# Ranking nanobody variants against a transcriptional regulator

Target, a transcriptional regulator (possibly a single domain): MTIHTYTDLPLVDRAAFELACARHGFAPMQFDIRGEADPNDPEHGDMLIVRRGAWAQAYRIDARGQWLRQFEVDLNGRFFRQAPHA

Starting nanobody, numbered sequentially along the chain: QVQLVESGGGLVQPGGSLRLSCAASGFTISDYIMTWVRQAPGKGPEWIADIVFDSVRYRDDSTKGRFTISRDNAKNTLYLQMTSLKPEDTALYYCTALDVFGLTGRPGKRYRGPGTQVTVSS

This is the structural model for those sequences.
Amino acid sequence: MTIHTYTDLPLVDRAAFELACARHGFAPMQFDIRGEADPNDPEHGDMLIVRRGAWAQAYRIDARGQWLRQFEVDLNGRFFRQAPHA
Amino acid sequence: QVQLVESGGGLVQPGGSLRLSCAASGFTISDYIMTWVRQAPGKGPEWIADIVFDSVRYRDDSTKGRFTISRDNAKNTLYLQMTSLKPEDTALYYCTALDVFGLTGRPGKRYRGPGTQVTVSS
């Protein structure tokens, strides 16, 4: 599975991402999304790097869309809302 | 234990250059998402560039044309080479680190340094 940019994601994943953003008061355009190969796990393919401002979070892309569940946990929490702490 | 320390800031004239360093201790920076961020007075934080594994990204083409992020794994240090500096680049520059745990994808810890001030003024 090869994902380089947001538009490489399946349409269902993109729709779910945008709905998750809306549910938690985020605009989808606030995020920068890219795929990166994980050199420590080449068999399981790419990580998805989702950035908002100072922070990025990494998720594993899977066929069941479980990365979106983890993403929504971060949206509901404070990961993407807070300034970085030293 | 974990520490990020930025250096290399200062006062420069428009058109000048600076090289910022972010020295890391307590962890191996090649295992982290490393990011340069700046924050000007009265503005929110603005990411500039990041490096994860060996992949480098910049906020936009304008940033890529003037700034270069790099990493020296032997020195465990992240760098930001800045050129053609403008007054609007005046900000506190700091690095951030996010630990990306291996195969399981568990959420990692977040770290940032205290920053180094860059002031571009004639």

All structures and binding outcomes here come from computation, not from measurement.

## 1. V52W

The way I see it, V52W is a predicted loss for binding. In the parent, meaning the best design so far, CDR2 residue Val52 rests against target Glu36. With tryptophan, the candidate cannot be placed reliably, possibly because the ring is too bulky here.

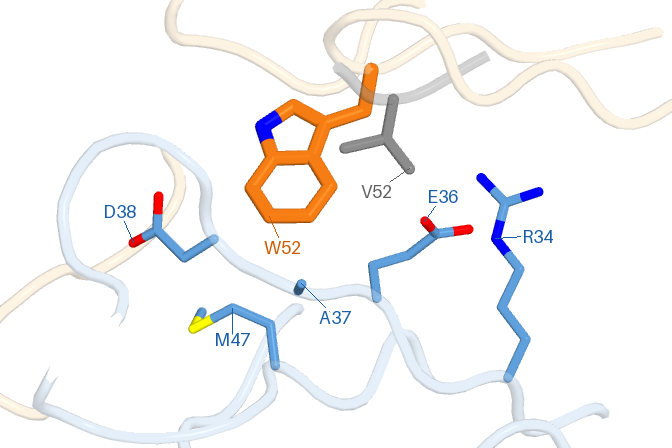
V52W, with the old side chain in gray, the new one in orange, and target residues including Glu36 and Met47 in blue. Only one of the repeated predictions is pictured each time, with dashes for its possible hydrogen bonds; only those that persist from model to model count as bonds in the text.

## 2. V52L

Swapped into the parent, V52L leaves predicted binding about the same. Leucine keeps the contact with target Glu36 and also reaches Ile49. A slightly larger aliphatic side chain seems to fit without paying off, so Val52 stays.

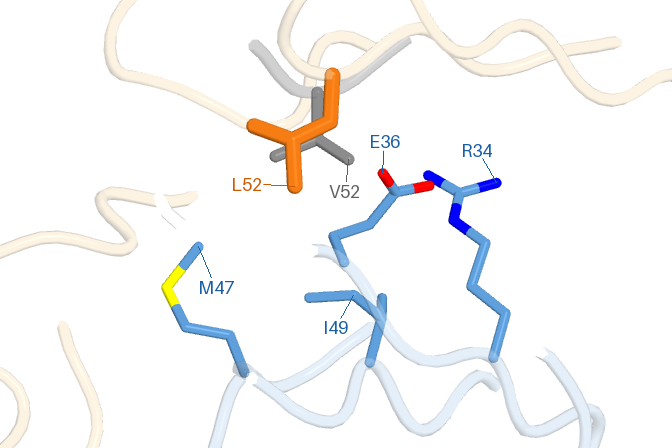
V52L beside target Arg34, Glu36, Met47 and Ile49.

## 3. R57M

The binder bearing R57M is predicted to perform like the parent. Arg57 in CDR2 lies against target Arg34, putting like charges close together. Methionine removes that pairing and keeps the contact, while binder Thr96 loses touch with target Trp55. Removing the charge is apparently not enough, and the swap is dropped.

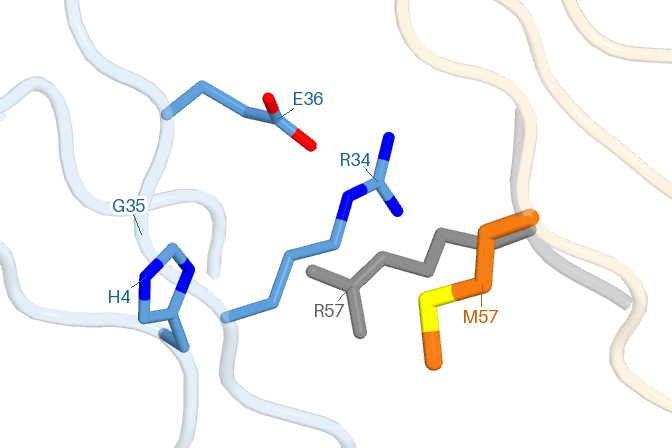
R57M near target His4, Arg34 and Glu36.

## 4. F53M

I read F53M as a loss for modelled binding. The ring of CDR2 residue Phe53 lies against the target's Ala37–Pro39 loop and Met47 on a strand. The methionine candidate has no dependable pose, which suggests that a flexible chain is a poor substitute for that broad, flat surface.

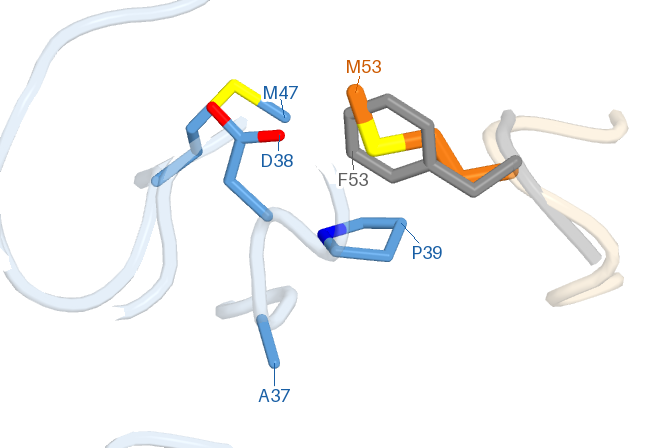
F53M with target Ala37, Asp38, Pro39 and Met47.

## 5. R110E

Placed in the parent, R110E makes no real difference to predicted binding. Arg110 in CDR3 touches target Trp55 and Phe79 and hydrogen-bonds to the Phe79 backbone. Glutamate keeps only the Trp55 contact, and binder Thr96 and Val100 part from target Trp55 and Ala58, respectively. These contacts seem dispensable, but the parent stands.

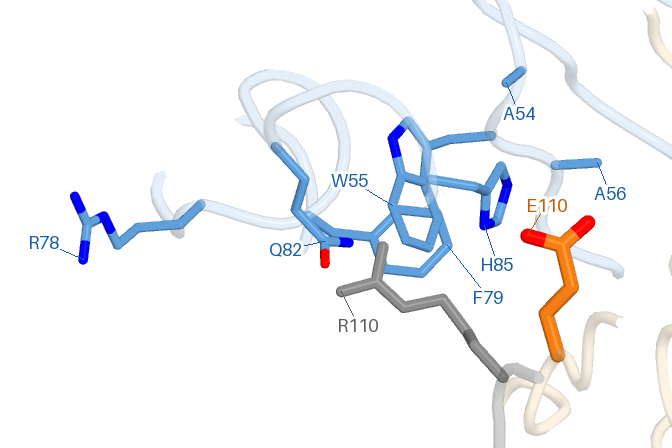
R110E among target residues including Trp55, Arg78 and Phe79.

## 6. V52Q

The candidate carrying V52Q falls far behind the parent in the predictions. Where valine sat against target Glu36, there is no reliable pose to inspect. My inference is that a longer, polar side chain suits this spot poorly.

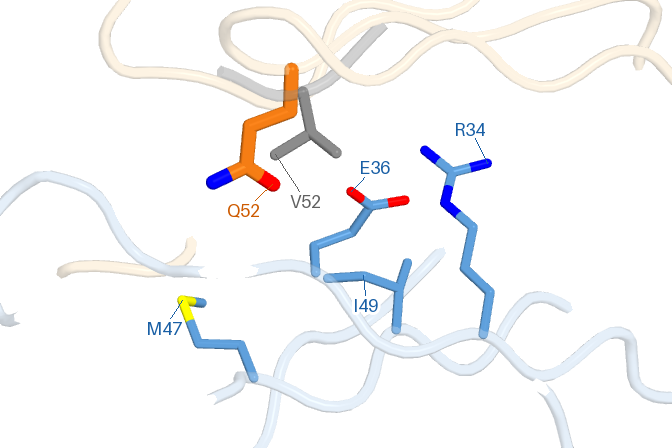
V52Q laid onto the parent's pose, with target Arg34, Glu36, Met47 and Ile49.

## 7. D50Y

To my eye, D50Y is a large predicted loss. Asp50 in CDR2 forms salt bridges with Arg34 and Arg51 on the target's strands. Tyrosine adds bulk and removes the complementary charge, and no trustworthy pose emerges. Either change could be responsible, and Asp50 stays.

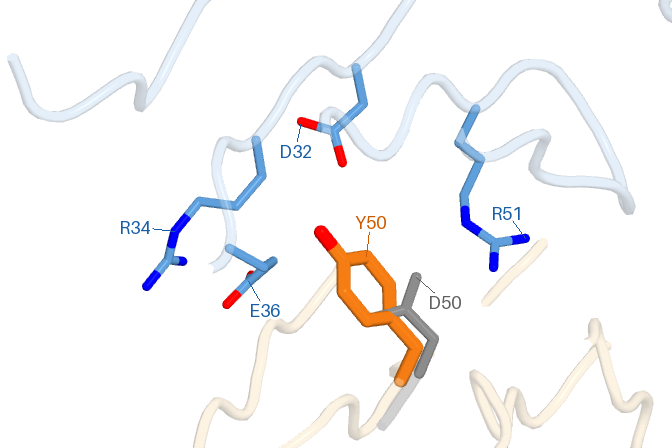
D50Y beside target Asp32, Arg34, Glu36 and Arg51.

## 8. R110S

Introduced into the parent, R110S leaves computed binding essentially unchanged. Serine gives up the interactions with target Phe79 and only grazes Trp55, while the backbone of binder Gly108 gains a hydrogen bond to target Gln57. Arginine again looks optional, though it is kept.

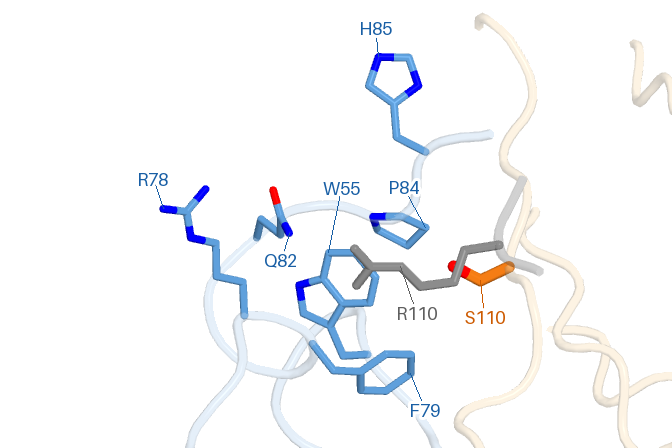
R110S with target residues including Trp55, Phe79 and Gln82.

## 9. F53Y

The binder with F53Y is predicted to match the parent, which stays in place. Tyrosine holds on to target Pro39 and Met47 but not Ala37 or Asp38. Elsewhere, binder Leu98 picks up target Ala56, and binder Val100 loses target Ala58. Keeping a six-membered aromatic ring probably preserves what matters.

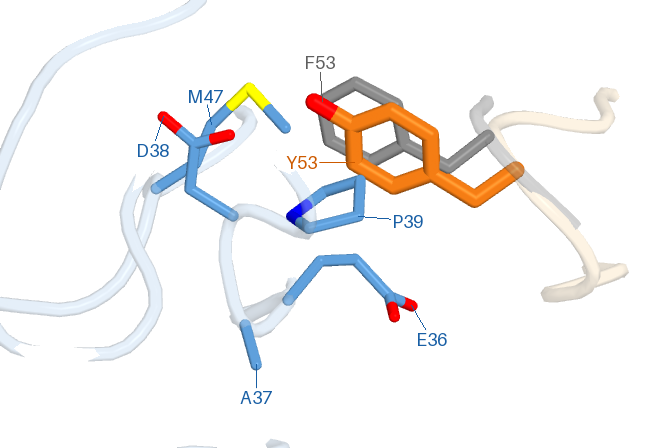
F53Y alongside the target's Glu36–Pro39 stretch and Met47.

## 10. G102P

As I see it, G102P is a non-event for predicted binding. Neither glycine nor proline at this CDR3 position steadily touches the target. Binder Leu98 gains contact with target Ala56, and binder Arg112 hydrogen-bonds to the backbone of target Pro84, without evident benefit. The swap is not kept.

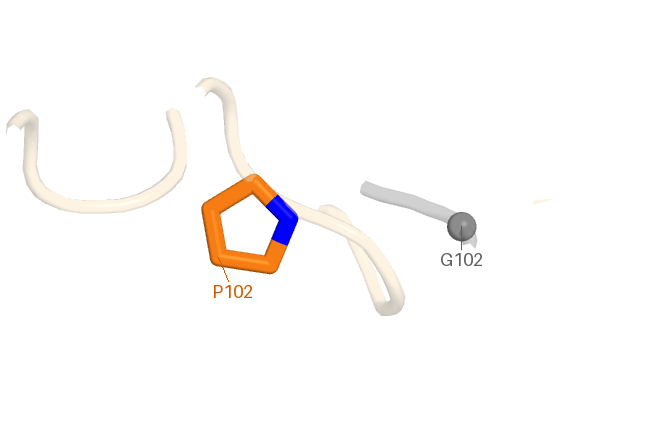
G102P, with the parent laid onto the new pose and no target residue near enough to draw.

## 11. F101K

Swapped into the parent, F101K boosts predicted binding, making this candidate the new parent. Neither side chain at this CDR3 position makes a steady target contact in this comparison, so the contacts don't explain the gain. Trading a hydrophobic ring for a positive charge near target Asp38 may help.

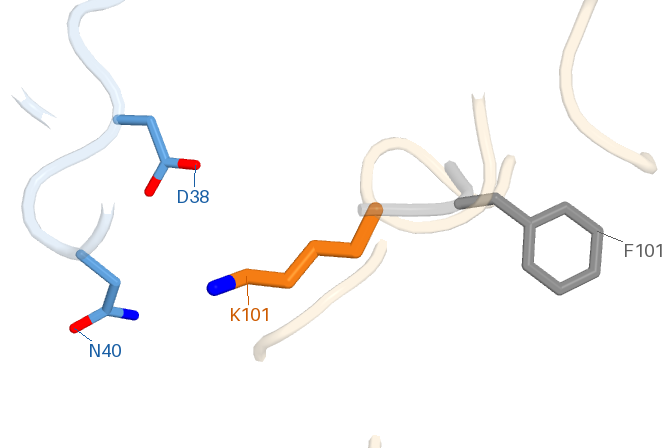
F101K with target Asp38 and Asn40.

## 12. R57S

The candidate bearing R57S performs like the F101K parent in the predictions. Serine stays against target Arg34 and replaces the like-charge pairing with a hydrogen bond. That looks attractive but, as with methionine, brings no clear advantage, so the parent is unchanged.

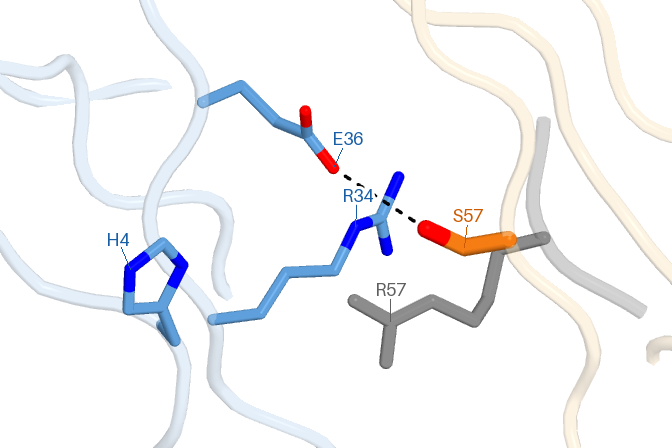
R57S near target His4, Arg34 and Glu36.

## 13. R57N

My reading is that R57N is a predicted gain, and the parent becomes R57N+F101K. Asparagine keeps the contact with target Arg34 without the positive charge. Binder Ile33 and Tyr94 ease away from target Ile49 and Pro84, respectively, and binder Arg110 loses a hydrogen bond to target Gln82. Since methionine and serine also removed the charge, I suspect the amide's size or geometry matters.

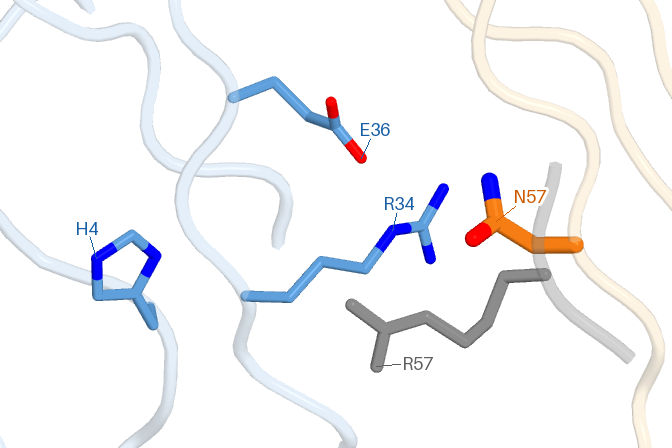
R57N near target His4, Arg34 and Glu36.

## 14. I33L

Added to the parent, I33L improves modelled binding and is carried forward. In this parent, CDR1 residue Ile33 only brushes target Ile49 and Ala58, whereas leucine settles against Ile49. Moving the branch point outward may give a better fit to this hydrophobic patch.

Other shifts could contribute. Binder Leu103 meets target Tyr59, binder Arg112 meets target His85, and binder Arg110 trades its contact with target Trp55 for a hydrogen bond to the Gln82 backbone.

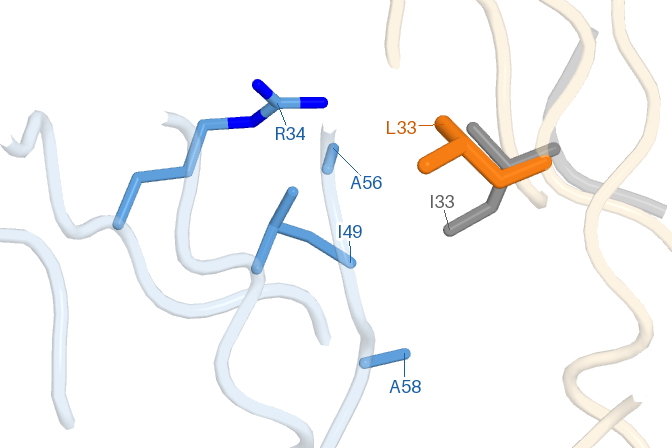
I33L with target Arg34, Ile49, Ala56 and Ala58.

## 15. V52R

The binder bearing V52R is predicted to underperform the parent by a wide margin. In place of valine's contact with target Glu36, arginine forms a salt bridge with Asp38, hydrogen-bonds to the Ala37 backbone and touches Met47. However, neighboring binder Phe53 loses target Glu36, Ala37 and Asp38. The long, charged chain probably disrupts more than its new interactions repay, and Val52 stays.

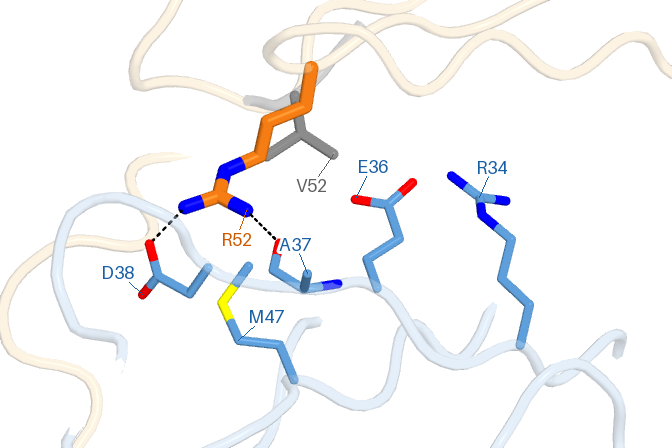
V52R among target residues including Glu36, Ala37, Asp38 and Met47.

## 16. F53H

The way I see it, F53H is a loss for predicted binding. The parent's Phe53 spans target Glu36 through Pro39 plus Met47, while histidine reaches only Asp38 and Pro39. The smaller, more polar ring likely covers too little of this surface.

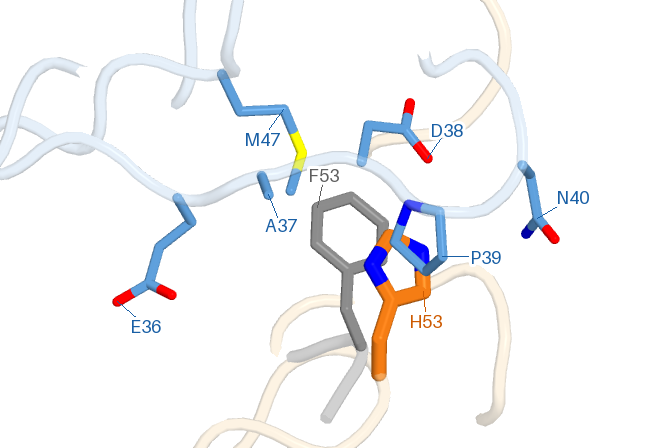
F53H alongside the target's Glu36–Asn40 stretch and Met47.

## The best design and what this target wants

The top candidate is I33L+R57N+F101K, predicted to bind far better than the starting nanobody.

Its sequence: QVQLVESGGGLVQPGGSLRLSCAASGFTISDYLMTWVRQAPGKGPEWIADIVFDSVNYRDDSTKGRFTISRDNAKNTLYLQMTSLKPEDTALYYCTALDVKGLTGRPGKRYRGPGTQVTVSS

Its interface is modelled with confidence. Here binder Lys101 forms a salt bridge with target Asp38, and binder Asn57 hydrogen-bonds to target Glu36. Both may help explain the gains, though neither was a steady contact when its swap was first compared.

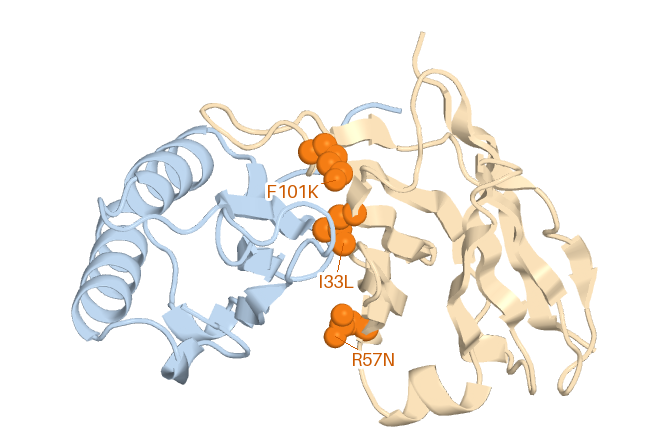
The final complex, with the target in pale blue, the binder in pale orange and side chains that differ from the start as orange spheres.

The predictions favor a binder whose CDR2 closely complements the target. That means aspartate at 50 facing target Arg34 and Arg51, a modest aliphatic residue at 52 (valine or leucine), and phenylalanine or tyrosine at 53 over target Pro39 and Met47. Around that core, they favor leucine at 33 against target Ile49, asparagine at 57 beside target Arg34 and Glu36, and lysine at 101 near target Asp38. Binder positions 102 and 110 tolerate the swaps tried.

They argue against replacing binder Asp50 with tyrosine, putting bulky or long polar side chains at 52, and exchanging the ring at 53 for methionine or histidine.